Mutating a minibinder against a Pseudomonas NUDIX hydrolase

The binder covered a largely hydrophobic surface of a Pseudomonas NUDIX hydrolase, where leucine and aromatic side chains from β-strands lay beside a proline and a valine from a helix. All structures and binding outcomes described here were computed, and none was measured.

Target sequence: MKLRATVICKRDGQVLYVRKPKSRWALPGGKIESGETPVQAAVRELSEETGLVNLDLLYLAAYEKDEVTHYVFMTQVPSSIEPSPQNEISACKWLASKNLGDLKASSATKTIVKSYALQG

Starting binder, a helical design of 70 residues: MTNREEFGELDPIAVALYFKAERLGDHETAEHILSTKSRVFQIVYADSPKAPQALKDMAAFLERMKKKLQ

The predicted pose of the binder on its target:
Amino acid sequence: MKLRATVICKRDGQVLYVRKPKSRWALPGGKIESGETPVQAAVRELSEETGLVNLDLLYLAAYEKDEVTHYVFMTQVPSSIEPSPQNEISACKWLASKNLGDLKASSATKTIVKSYALQG
Amino acid sequence: MTNREEFGELDPIAVALYFKAERLGDHETAEHILSTKSRVFQIVYADSPKAPQALKDMAAFLERMKKKLQ
């Protein structure tokens, strides 16, 4: 069973997505490392992928598929700060939830957003 | 039943009540449910010795929310 932390970042009815070069879009997140709590992993991954820090992350739910558990968190991103691609991430993108159907994203990403991001 | 398993049984109840509060336009109650479950999640997943009491308090809280949102 792989354990992952996954973050829905919201701003003005939009959700933040990231991607690596030539990859599908995904929510910020990644593997929970040994010795981390899920929220610690969520904070770390958000910073490492987008540079976003000092945000309050609220646990929403666990999503399980294909022997992977995503601990899903949500945060509001103030307009005063802007995410930027960091490390392995090549792009960041805000997209309204209603436009999710046009996004090249994994089924897990689409399901998580549809289930837990209430309004786009 | 472990603390994490017990949380896993309470959490779907909390999620359902959260969405009910949102449908009713009671955003203050919705936020209270979310913040409560988020706090208990962190206590449980940090393996805090406070987890058994936090789970009991969460169960009681959710029962009060069921009555409030009728």

At the start, binder helix 2 supplied most of the interface, running from L34 beside target L58 and L60 to Y45 beside target P38 and Y71. From helix 1, F7 and D11 met target Y59. Each variant was made from, and compared with, the best design so far, called the template.

1. Q42N ranked far higher than the starting design. In helix 2, both glutamine and asparagine rested against target V39, while binder D11 stopped packing against target Y59. Asparagine carries the same amide on a chain one carbon shorter, which may have fitted better beside V39, although the contacts did not explain so large a gain. This variant became the template.

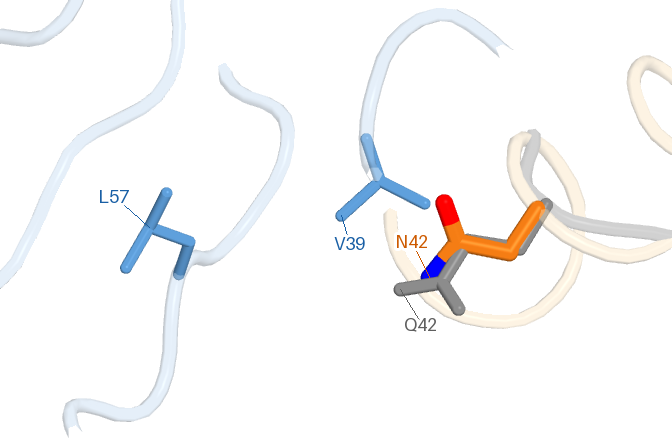
Q42N near target V39 and L57, with the old side chain in gray, the new one in orange and target residues in blue. Dashes in these pictures mark polar contacts in a single prediction; the description keeps to bonds found in a majority of the models.

2. S35R/I43L improved predicted binding. Serine 35 in helix 2 had no lasting partner, whereas arginine formed a salt bridge with target D56 and lay against target L58. Position 43 made no consistent contact before or after, so arginine was the likelier contributor, though it was not tested alone. Elsewhere, binder Y18 settled against target L60, and binder D11 lost its hydrogen bond to target Y59. Both mutations were carried forward.

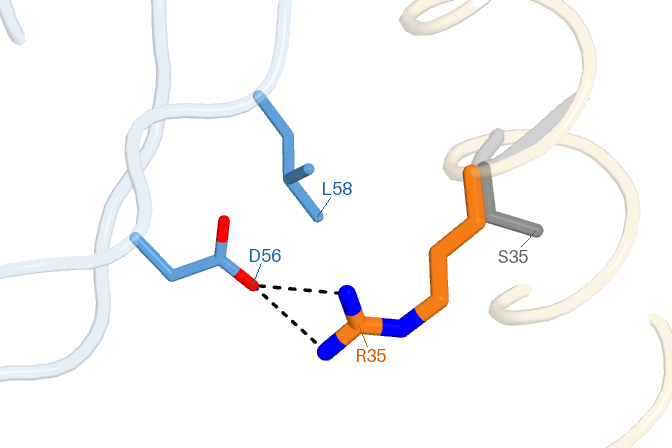
S35R with target D56 and L58.

3. E22N/F41Y ranked far lower than the template. Position 22 in helix 1 only grazed target Q119 and G120 either way. In helix 2, F41 had nestled among target P38, Y59, Y71 and F73, but tyrosine kept only Y59 and F73. Binder N42 also left target V39, and binder Y45 left target P38 and Y71. The added hydroxyl may have unsettled this end of the helix, but its effect was not isolated.

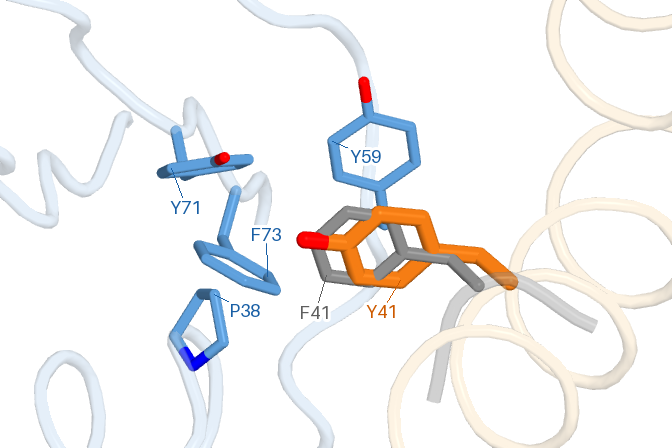
F41Y among target P38, Y59, Y71 and F73.

4. R35K/N42V was expected to hurt binding. Lysine kept the positive charge but lost the salt bridge to target D56 and only skimmed target L58. Valine, though more hydrophobic than asparagine, hardly reached target V39. Binder D11 regained its hydrogen bond to target Y59, yet the loss of arginine's reach, asparagine's fit or both apparently mattered more.

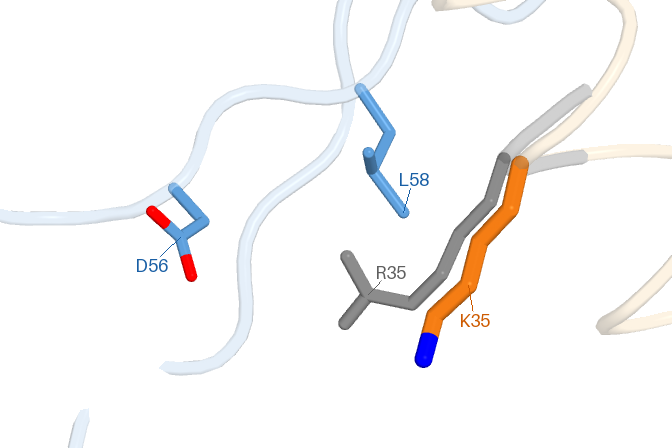
R35K beside target D56 and L58.

5. V15L/E22L was predicted to be helpful. In helix 1, V15 had merely brushed target L60, while the longer leucine packed against target Y116. Position 22 stayed at the fringe of target Q119 and G120, and binder D11 again packed against and hydrogen-bonded to target Y59. The added hydrophobic contact was a plausible cause, though removing the glutamate could also have contributed. Both mutations entered the template.

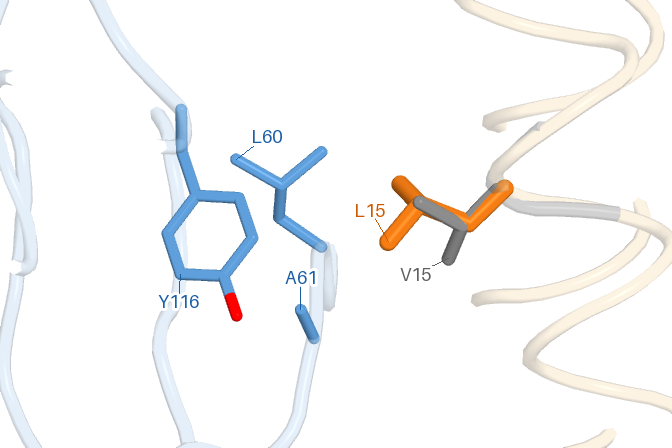
V15L with target L60, A61 and Y116.

6. L22K/F41Y ranked worse than this new template. Lysine 22 brought a positive charge close to target K10, where repulsion would be expected. This time tyrosine 41 retained all of phenylalanine's partners, although placing a hydroxyl in mostly nonpolar surroundings can carry a cost of its own. Either mutation could have been responsible.

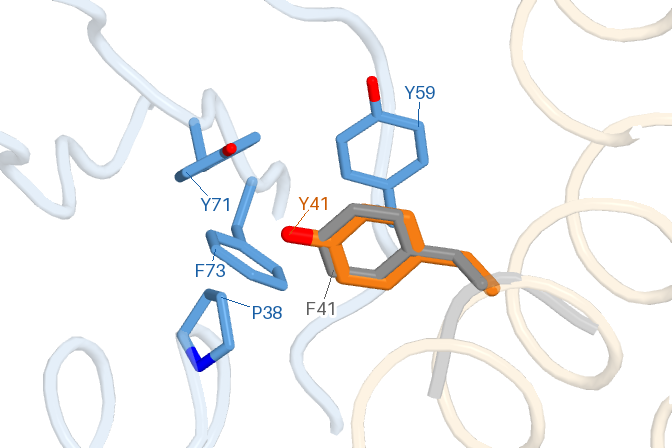
F41Y and the surrounding target residues P38, Y59, Y71 and F73.

7. K37F greatly reduced predicted binding. The helix 2 lysine had donated a hydrogen bond to the backbone of target L60, and with phenylalanine the binder could not be placed reliably on the target. A phenyl ring cannot make that bond and is much wider than lysine, so both chemistry and shape may have counted against it.

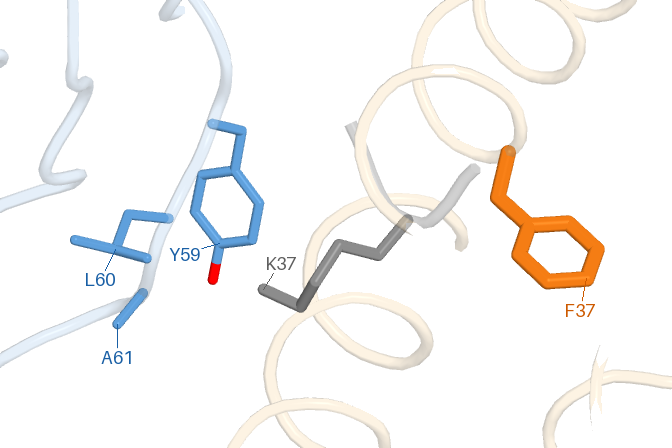
K37F laid onto the template's pose, near target Y59, L60 and A61.

8. Y18R/K67R left predicted binding about unchanged. In helix 1, Y18 had leaned on target L60, whereas arginine made only glancing contact with target L60, M74 and G120. Position 67 in helix 3 had no stable target partner in either form. New packing of binder L22 against target Q119, and binder K37 against target Y59, may have offset any loss. The template was retained.

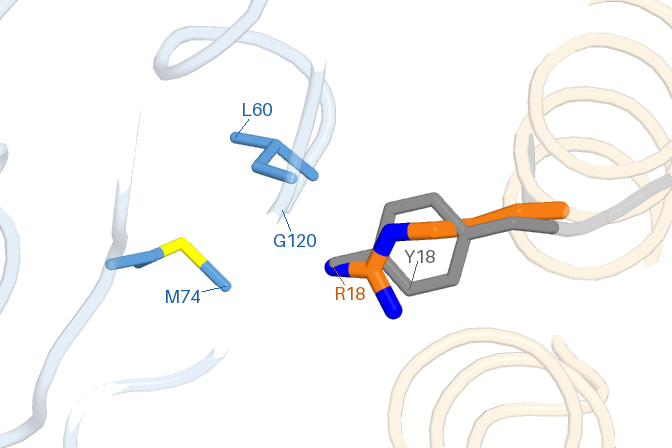
Y18R near target L60, M74 and G120.

9. K37W ranked far worse. In place of the lysine that bonded to the backbone of target L60, tryptophan gave a complex too uncertain for its contacts to be read. Together with K37F, this suggested that a bulky ring could not substitute for a slender chain ending in an amine.

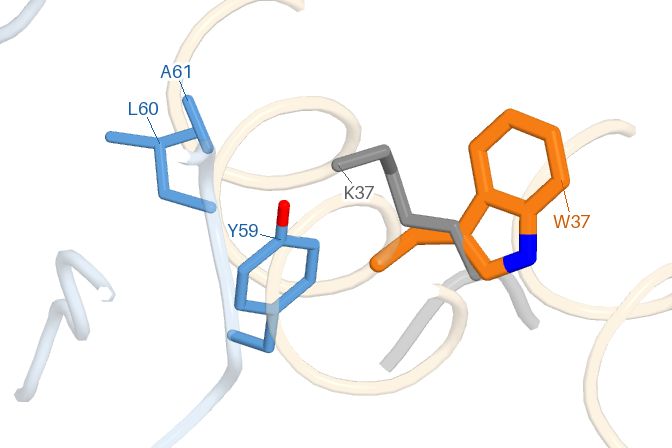
K37W superimposed on the template's pose, with target Y59, L60 and A61.

10. F7Y was predicted to be harmless, ranking about level with the template. Either ring at this helix 1 position lay against target Y59, so the hydroxyl seemed to be tolerated. Binder D11 lost both its hydrogen bond and its packing with that tyrosine, at no evident net cost. The mutation was not kept.

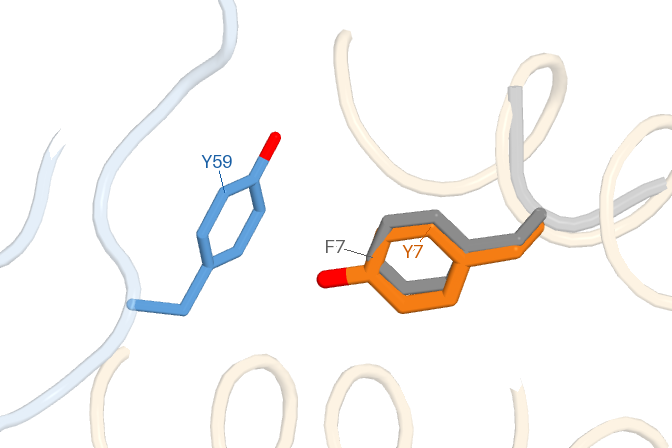
F7Y beside target Y59.

11. L34Y/S38D was expected to hurt binding severely. In helix 2, tyrosine 34 kept target L58 but lost L60, while aspartate 38 kept target L58 and the hydrogen bond to the Y59 backbone but no longer packed against Y59. Binder Y18, F19 and R35 also lost their packing with target L60, Y116 and L58, respectively. A larger ring, a partly buried charge or both may have disturbed the close fit along the strand.

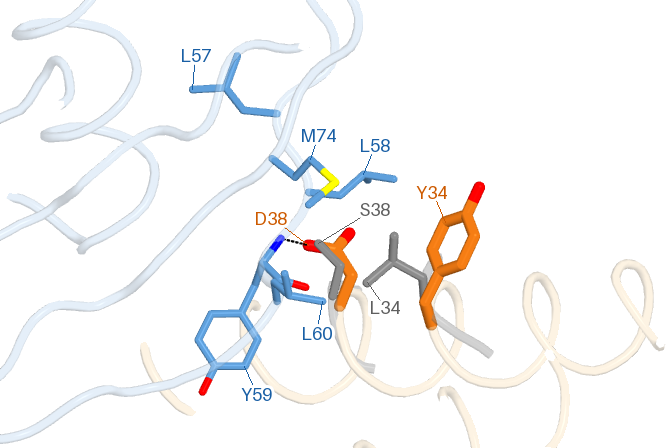
L34Y/S38D with target L57, L58, Y59, L60 and M74.

12. D11V ranked lower. Aspartate had hydrogen-bonded to and packed against target Y59, whereas valine only skirted target Y59 and L60. Binder Y18 slipped off target L60, and binder K37 gained a hydrogen bond to the target Y59 backbone. Since F7Y had shed the same D11 contacts without penalty, their loss was an incomplete explanation, and valine's branched, nonpolar shape may itself have been unsuitable.

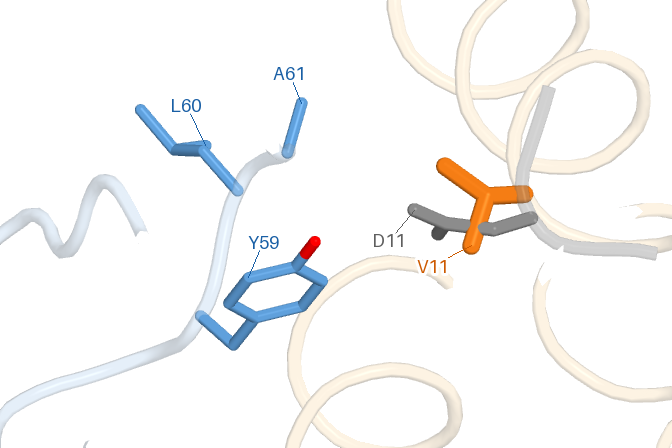
D11V near target Y59, L60 and A61.

13. Y45K/K67R was predicted to be very harmful. Lysine 45 preserved tyrosine's contacts with target P38 and Y71 and even added a hydrogen bond to Y71, while position 67 still had no regular partner. The contacts therefore did not explain the drop. K67R had already appeared in a neutral variant, which pointed tentatively to the exchange of a flat ring for a flexible, charged chain at 45.

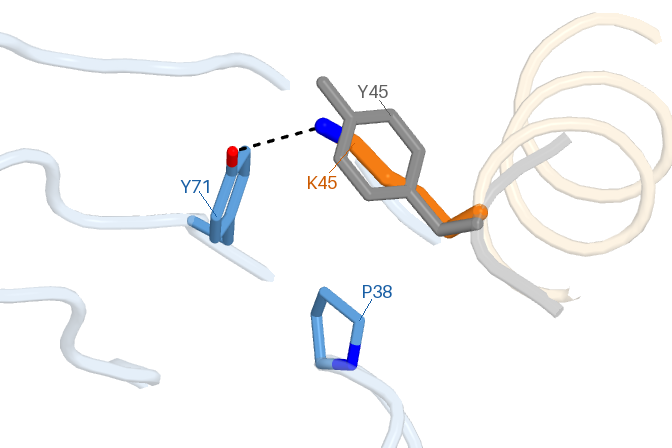
Y45K with target P38 and Y71.

14. With D11T/Y45M, predicted binding was reduced. Threonine 11 gave up aspartate's hold on target Y59, while methionine 45 still lay against target P38 and Y71. Binder Y18 lost its packing with target L60, and binder K37 gained some with target Y59. The outcome resembled that of D11V, another β-branched replacement, but losing the ring at 45 may also have mattered.

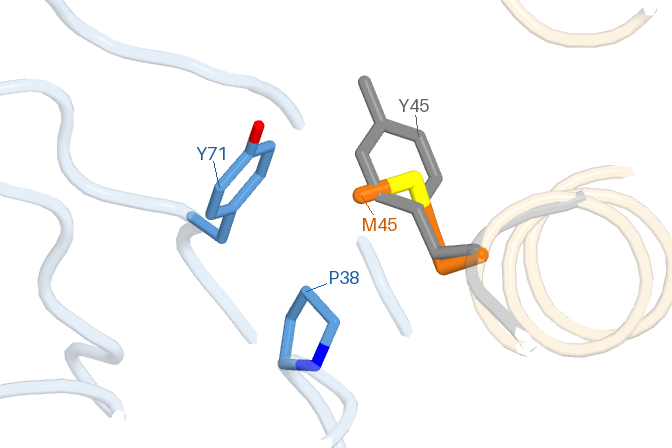
Y45M beside target P38 and Y71.

15. N42D ranked about the same as the template. Aspartate sat against target V39 just as asparagine had. The two are nearly identical in size and shape, so this result, alongside Q42N, suggested that length mattered more here than the choice between amide and acid. Asparagine stayed in the template.

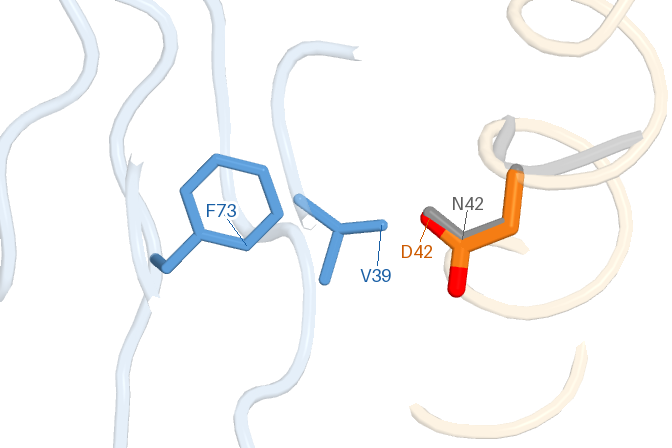
N42D near target V39 and F73.

16. F7M/F41Y ranked much lower. Methionine 7 failed to maintain the contact with target Y59 that both aromatic residues had made, while tyrosine 41 kept target P38, Y59, Y71 and F73. Losing the ring at 7 may have added to a penalty at 41. Every variant containing F41Y ranked below its template, but each also carried another mutation.

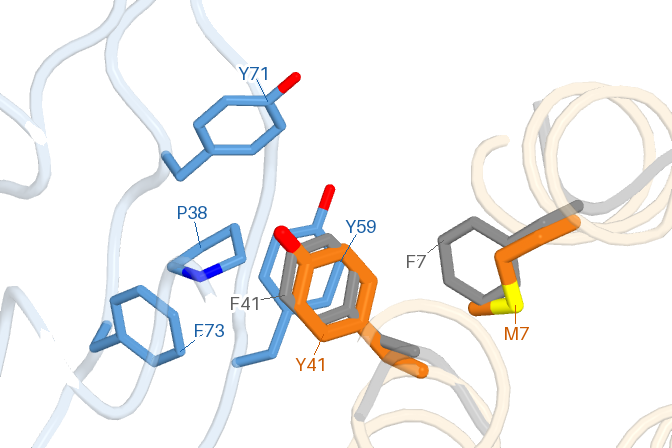
F7M/F41Y with target P38, Y59, Y71 and F73.

17. Y18H/Y45H was expected neither to help nor to hurt. Histidine 18 had only a marginal contact with target L60, but binder L15 now packed against that leucine. Histidine 45 preserved the contacts with target P38 and Y71, consistent with a smaller aromatic ring being sufficient there. Neither mutation was carried forward.

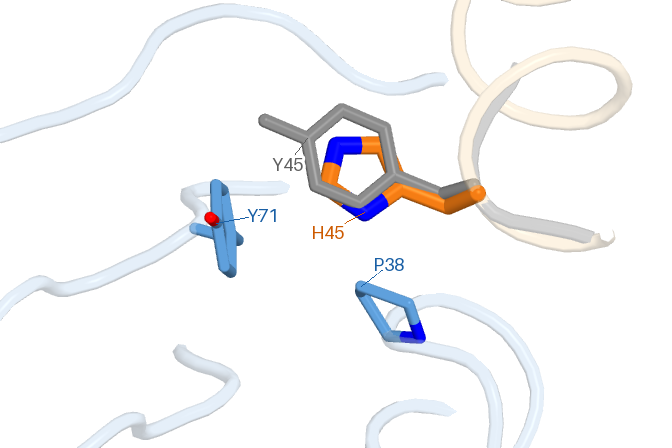
Y45H alongside target P38 and Y71.

18. K37R sharply reduced predicted binding. Arginine lost lysine's hydrogen bond to the target L60 backbone and scarcely met that residue. The binder shifted, its D11 parting from target Y59 and its Y18 from target L60. Positive charge alone was evidently insufficient, and the broad guanidinium group may not have fitted where lysine's small amine did.

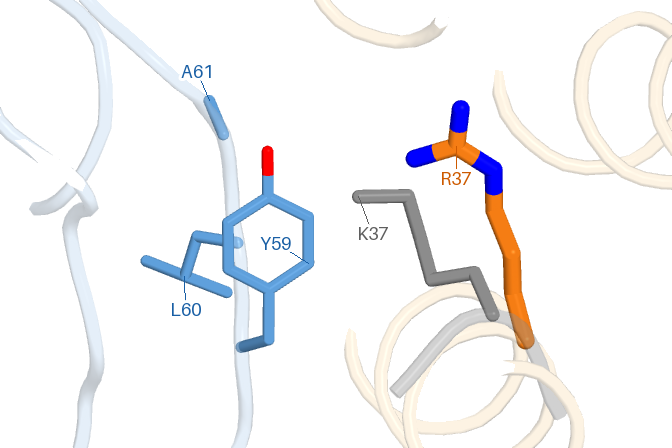
K37R near target Y59, L60 and A61.

The best design overall was variant 5, carrying Q42N/S35R/I43L/V15L/E22L. It ranked far higher than the start, and its interface was predicted with confidence.

Its sequence: MTNREEFGELDPIALALYFKALRLGDHETAEHILRTKSRVFNLVYADSPKAPQALKDMAAFLERMKKKLQ

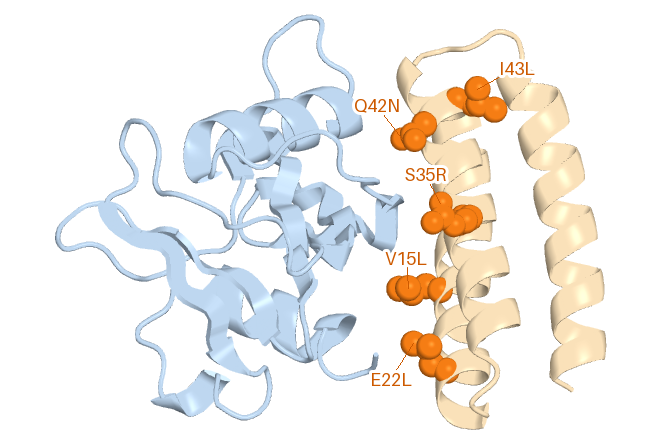
The whole final complex, with the target in pale blue, the binder in pale orange and side chains that differ from the start as orange spheres.

Against this target, the predictions favored a helix fitted closely along the strand bearing L58, Y59 and L60. The clearest preference was for binder K37, bonded to the target backbone, since phenylalanine, tryptophan and even arginine ranked far lower. A short polar residue, asparagine or aspartate, was favored at binder position 42 beside target V39. Paired mutations gave more tentative support to leucine at 34 and serine at 38 along the strand, arginine at 35 reaching target D56, phenylalanine at 41 in the target's aromatic cluster, and a ring at 45 against target P38 and Y71.

On binder helix 1, the predictions favored an aromatic residue at 7 and aspartate at 11 beside target Y59, with leucine at 15 joining binder F19 against target Y116, while position 18 was more forgiving. Besides replacing K37, the binder changes to avoid were valine at 11 and, less certainly, methionine at 7, threonine at 11, lysine at 22, 35 or 45, tyrosine at 34 or 41, and aspartate at 38.